User: The target is a DUF4258 domain-containing protein from Planctomycetia.

Target sequence: MLFTQICWDLDDDPHGNVQHIADHDVSKEEVEEVLGHPEGIERSRSSGLLIAFGETTTGRLLAVVYEKIDDLCVYPVTAYEVE

Starting nanobody, numbered sequentially: DVQLVESGGGLVQAGGSLRLSCAASGFTFSDSLMYWGRQAPGKGREWVSGINSDGSSTAYASSVKGRFTISRDNAKNTLYLQMNNLKPEDTALYYCVKVEIDESPPYRDFELYQYWGQGTQVTVSS

A model of the two together, with the target as the first chain:
Amino acid sequence: MLFTQICWDLDDDPHGNVQHIADHDVSKEEVEEVLGHPEGIERSRSSGLLIAFGETTTGRLLAVVYEKIDDLCVYPVTAYEVE
Amino acid sequence: DVQLVESGGGLVQAGGSLRLSCAASGFTFSDSLMYWGRQAPGKGREWVSGINSDGSSTAYASSVKGRFTISRDNAKNTLYLQMNNLKPEDTALYYCVKVEIDESPPYRDFELYQYWGQGTQVTVSS
């Protein structure tokens, strides 16, 4: 595991990552499940952002796009259920 | 244009094995996140296994972990799924999927697209 904290914007920030991810029917908790125990990781060649993919405890496969802010913290940018 | 062509399905007895292949063209396969999905009769689609672009990371649905192995051969533009100890519950149309993240918008507006093959039927008899 390359980080110990996940950086969230305020829950009610309409421009924050919590609301953006919720618009895709993905919760903070589901993102944390995947980022804490990712099944696999991919790096975007064009942006350098990271994509963690993994199954939630409810059996959903998520792709979580995130970036490293520093050595210990990551910022979830967006997330999607992979059907 | 993205083309994904699956093969290797068939009828197999429970406990048996099959190896599925997916021939990919129309995109840079070695740069792409790929996965296998399946759809059983009367059910929605479900993911099975995924693999990152260089094959260094793999993921498995809990229902197949320990029985299925995903792999890729980037020199042949081919994705594979080795399925062992097959069960009747594994009966489904299996399809490979290319995942693309559209990075043309600002990165908070990225969109994920999925490109599907036509599928290959796997039928597991008891």

All structures and mutation effects here are computed predictions, not measurements.

What does the nanobody mutation I101Q do?

Reply: I101, in CDR3, rests against target I51. The variant ranks far worse, so the starting design remains the reference. No reliable binding pose emerges, but a polar amide probably suits this hydrophobic spot poorly.

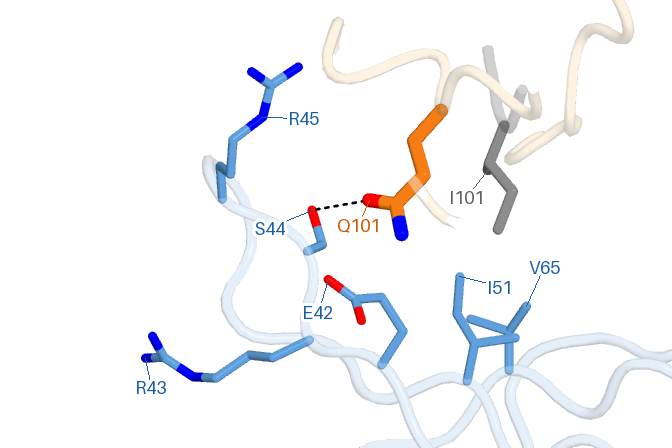
I101Q near target I51 and V65, with the old side chain gray, the new one orange and target residues blue. Throughout, dashed lines are the polar contacts of just the one model drawn; the text follows the consensus of the predictions, so the two can differ.

User: What about E111D with L112N?

Reply: In CDR3, E111 grazes target Y80, while L112 lies against it. Predicted affinity falls, and both mutations are dropped. The pose is uncertain; losing leucine's contact with the ring may matter, though the two effects cannot be separated.

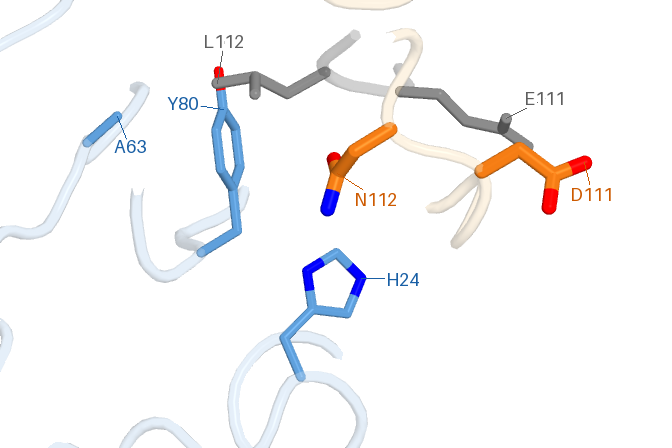
L112N and E111D beside target H24, A63 and Y80.

User: And G50L with T58N?

Reply: Both CDR2 residues only skim target F53, and T58 also skims E39. This variant ranks better and becomes the reference. L50 nestles against target F53 and L61, N58 stays peripheral, and binder S57 loosens from target G40. Leucine plausibly fills a hydrophobic gap, although its contribution is not isolated.

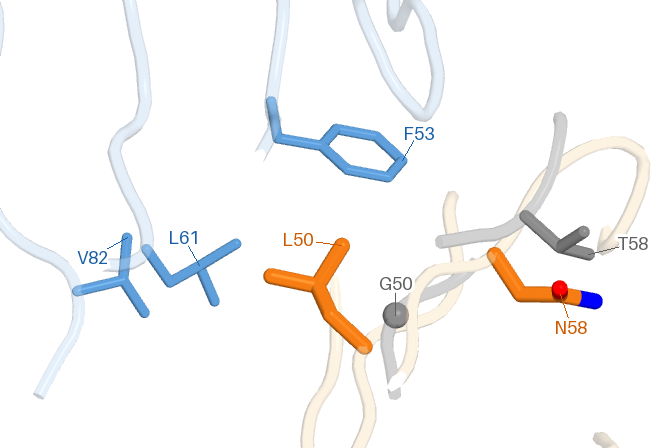
G50L and T58N with target F53, L61 and V82.

User: How does S57D with Y107D fare?

Reply: S57 in CDR2 brushes target E39, G40, I41 and F53; Y107 in CDR3 hydrogen-bonds to target E67 and contacts V77. The pair is predicted to be beneficial and is carried forward. D57 meets target G40 and hydrogen-bonds to the I41 backbone, while binder I101 gains target V65. These gains may outweigh D107's lack of a stable contact.

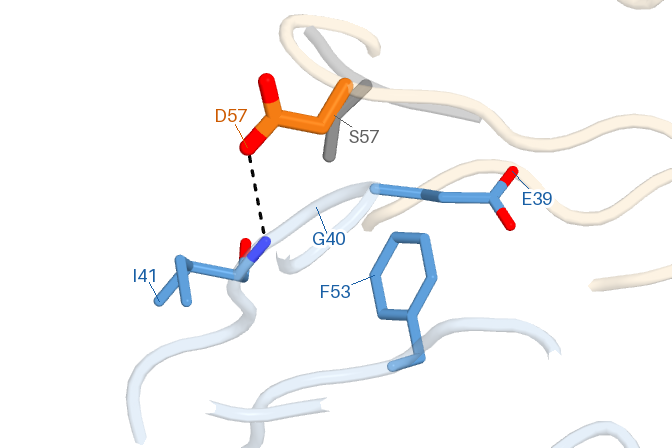
S57D beside target E39, G40, I41 and F53.

User: What happens with E111H?

Reply: E111 has only a glancing contact with target Y80. The predicted effect is negative, so glutamate stays. Histidine is just as peripheral, but binder Y35, I101 and R108 lose packing against target E83, V65 and V77, respectively, suggesting an indirect effect.

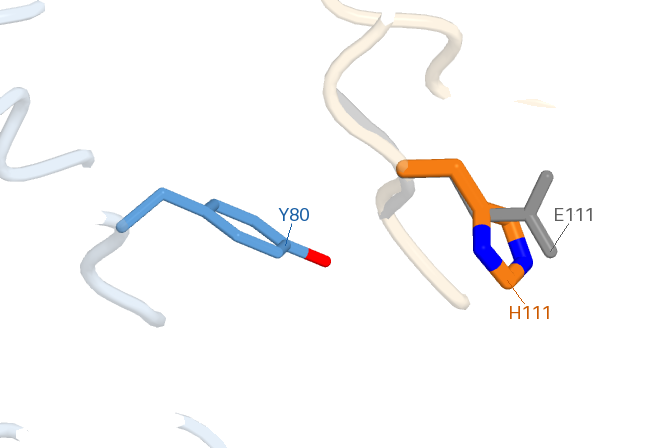
E111H next to target Y80.

User: And S53A with F110L?

Reply: S53 in CDR2 hydrogen-bonds to target E42 through both side chain and backbone. F110 in CDR3 covers target L49, V65, V77 and T78, its backbone bonding to Y80. Predicted affinity falls sharply, and the reference stands. A53 loses the E42 bonds, L110 gives up L49 and V77, and neighboring CDR2 contacts loosen. Either the missing hydroxyl or the smaller hydrophobe could be responsible.

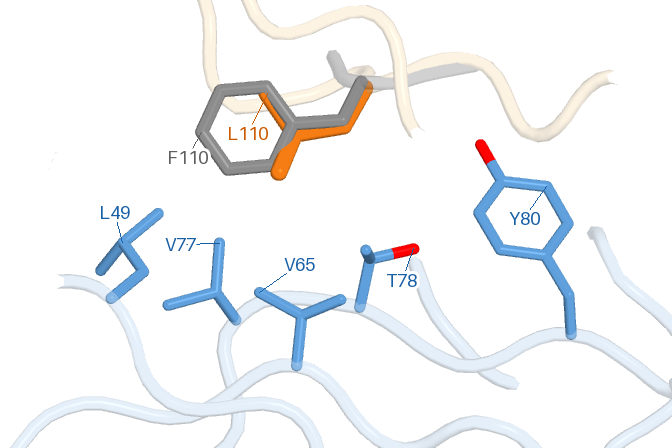
F110L among target L49, V65, V77, T78 and Y80.

User: What does I101L do?

Reply: I101 now sits against target I51 and V65. The mutation is predicted to be neutral and is not adopted. Leucine keeps both contacts, though binder F110 loses target V65, so hydrophobic character seems to matter more here than exact branching.

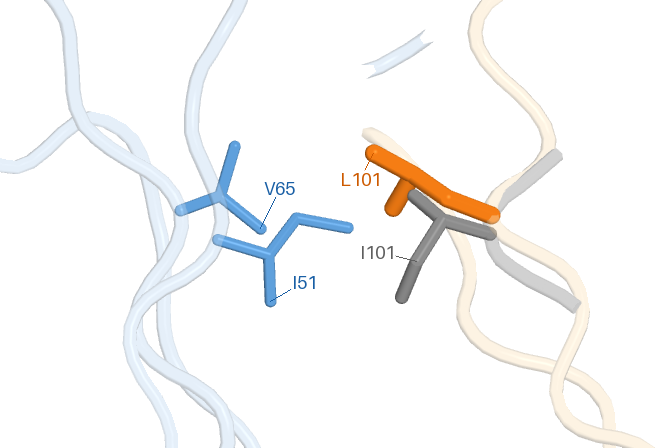
I101L with target I51 and V65.

User: What about I101S with E111V?

Reply: I101 contacts target I51 and V65, and E111 lies at the edge of target Y80. The variant ranks far worse and is set aside. It cannot be placed reliably on the target. As with I101Q, polarity at 101 is a plausible cause, but E111V may contribute.

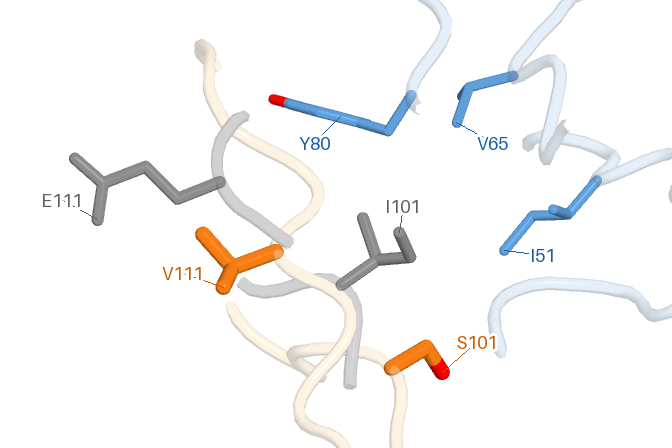
I101S and E111V near target I51, V65 and Y80.

User: And E103D?

Reply: E103 in CDR3 hydrogen-bonds to target S44 and S47. Predicted affinity is essentially unchanged, so the reference keeps glutamate. Aspartate bonds to S44, S46 and S47 and leans on S47; apparently either carboxylate can partner these serines.

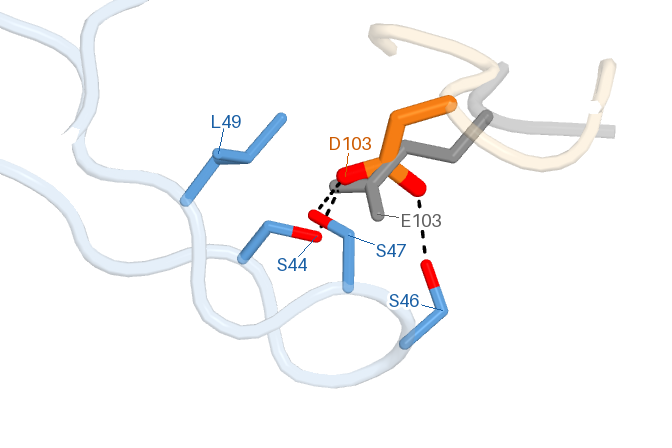
E103D beside target S44, S46, S47 and L49.

User: How does D31Y with D57Q compare?

Reply: D31 in CDR1 lies against target R45, while D57 contacts target G40 and the I41 backbone. The pair is expected to reduce affinity and is discarded. The new residues retain those contacts, but binder N52 loses target I41 and E42, and binder A59 loses target F53. A shifted CDR2, or less negative charge near R45, could explain it.

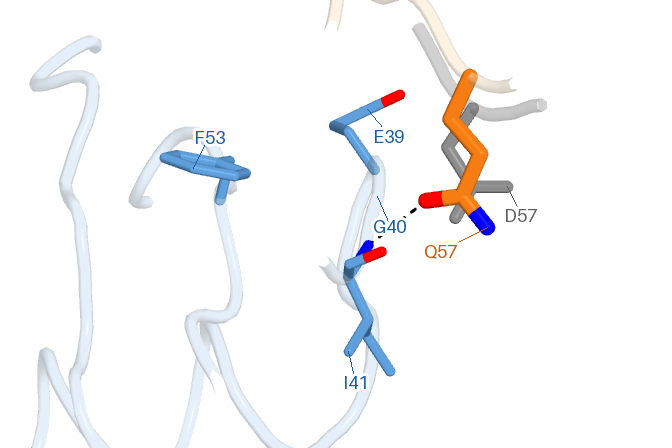
D57Q with target E39, G40, I41 and F53.

User: What happens with Y35R?

Reply: Y35 in CDR1 rests on target V82 and E83 and hydrogen-bonds to the E83 backbone. Predicted affinity rises, making this the reference. Arginine keeps V82 and the backbone bond, and binder S62 gains a hydrogen bond to target E55. Positive charge may suit the acidic E83, although no salt bridge appears.

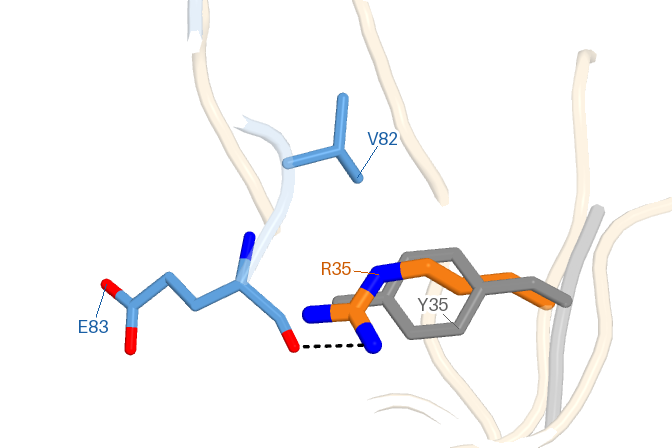
Y35R beside target V82 and E83.

User: And R35E with R108Y?

Reply: R35 contacts target V82 and E83; R108 in CDR3 forms a salt bridge with target E67 and touches V77. The predicted effect is strongly negative, so both arginines stay. There is no dependable pose, but E35 could repel target E83, and tyrosine cannot form the salt bridge.

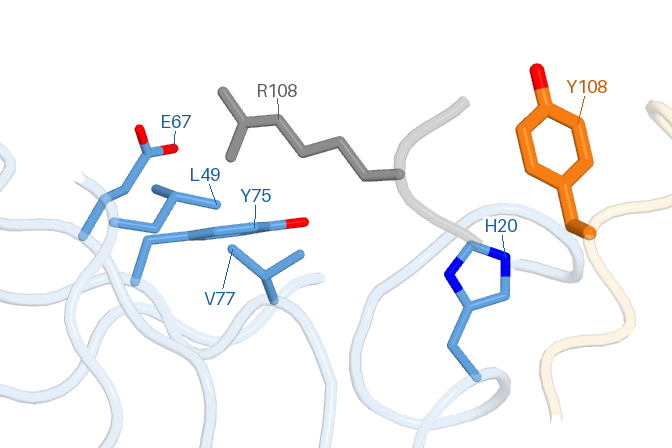
R108Y, laid onto the earlier design's pose, near target E67, Y75 and V77.

User: What about N58M with Q114W?

Reply: N58 grazes target E39 and F53, and Q114 in CDR3 grazes target V82 and E83. This variant ranks far worse, and neither mutation is kept. M58 remains marginal and W114 settles on V82, but binder W47 loses its bond to target E55, and binder R108 and F110 lose target V77 and T78, respectively. Tryptophan's bulk may disturb the fit, though the contacts do not settle the cause.

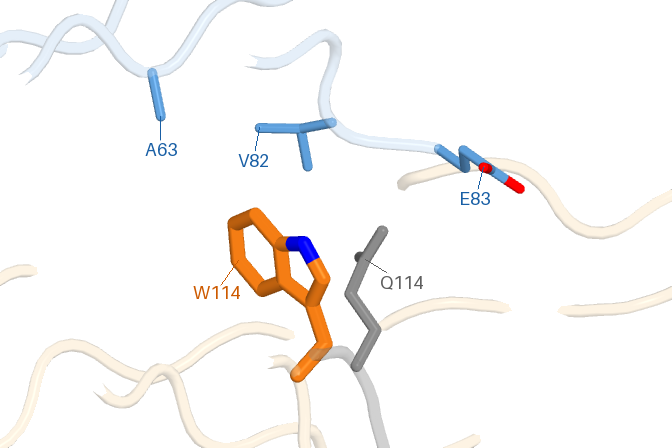
Q114W with target A63, V82 and E83.

User: How does D57T with R108I fare?

Reply: D57 engages target G40 and the I41 backbone, and R108 engages target E67 and V77. The pair is predicted to be highly deleterious, leaving the reference unchanged. T57 keeps only G40, I108 finds no lasting partner, and binder N52 and S62 lose hydrogen bonds. Lost polar contacts at either site probably contribute.

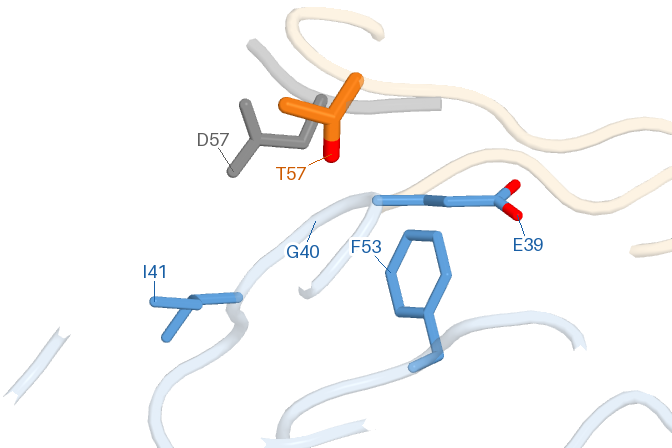
D57T near target E39, G40, I41 and F53.

User: What does E103T do?

Reply: In this reference, E103 hydrogen-bonds to target S44, S46 and S47. The mutation is expected to enhance affinity and is adopted. Threonine preserves those bonds and fits against target S44 and L49, while binder I101 gains target Y80 and binder F110 loses target T78. A hydroxyl paired with a methyl likely suits this partly polar, partly hydrophobic site.

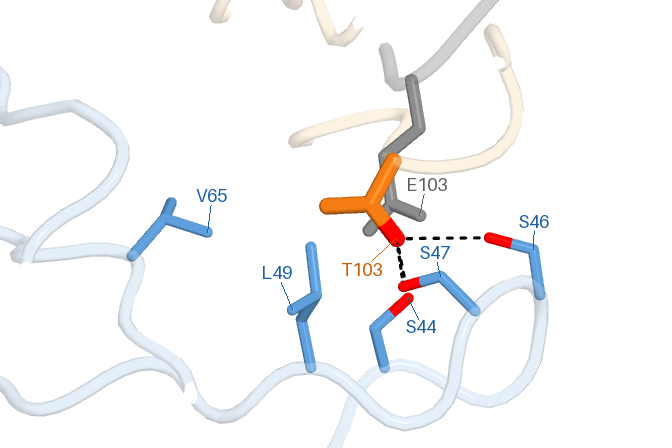
E103T among target S44, S46, S47 and L49.

User: And L112T?

Reply: L112 lies against target Y80. Predicted affinity falls steeply, so leucine stays. Threonine still reaches Y80, but binder I101 loses target V65. A smaller, more polar side chain may cover the ring less well, though the contacts hardly explain so large an effect.

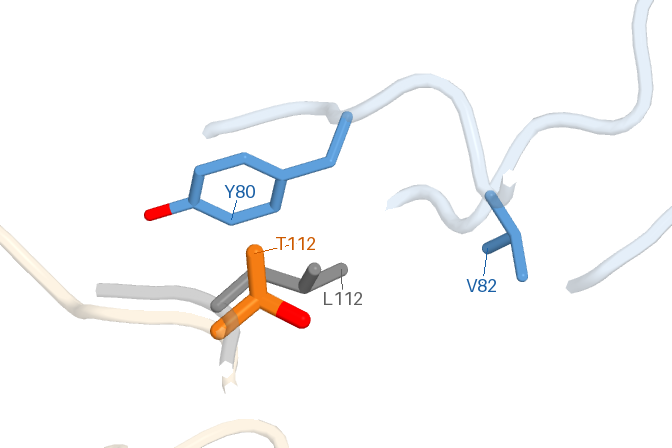
L112T beside target Y80 and V82.

User: Which design is best overall, and what does this target want?

Reply: The best carries Y35R, G50L, S57D, T58N, E103T and Y107D. It ranks far better than the start, with a confidently predicted interface.

Final sequence: DVQLVESGGGLVQAGGSLRLSCAASGFTFSDSLMRWGRQAPGKGREWVSLINSDGSDNAYASSVKGRFTISRDNAKNTLYLQMNNLKPEDTALYYCVKVEIDTSPPDRDFELYQYWGQGTQVTVSS

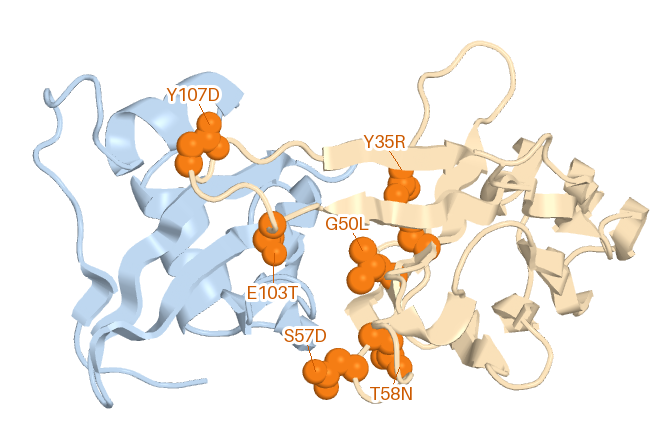
The final complex, with the target pale blue, the binder pale orange and side chains that differ from the start as orange spheres.

The predictions favor hydrophobic side chains over the target's strands: isoleucine or leucine at binder 101 against target I51 and V65, and leucine at 112 against Y80. Paired mutations also suggest leucine at 50 against target F53 and L61, and phenylalanine at 110 across L49, V65 and V77.

Around that core, they favor threonine at binder 103 for the target's serines and arginine at 35 near target E83. Less certainly, they favor keeping binder S53 bonded to target E42, D57 to the I41 backbone, and R108 paired with E67.

They argue against polar residues at binder 101 and 112, and against removing the arginines at 35 and 108 together. Light contact does not make a position free to change: E111H and the N58M and Q114W pair both lower predicted affinity.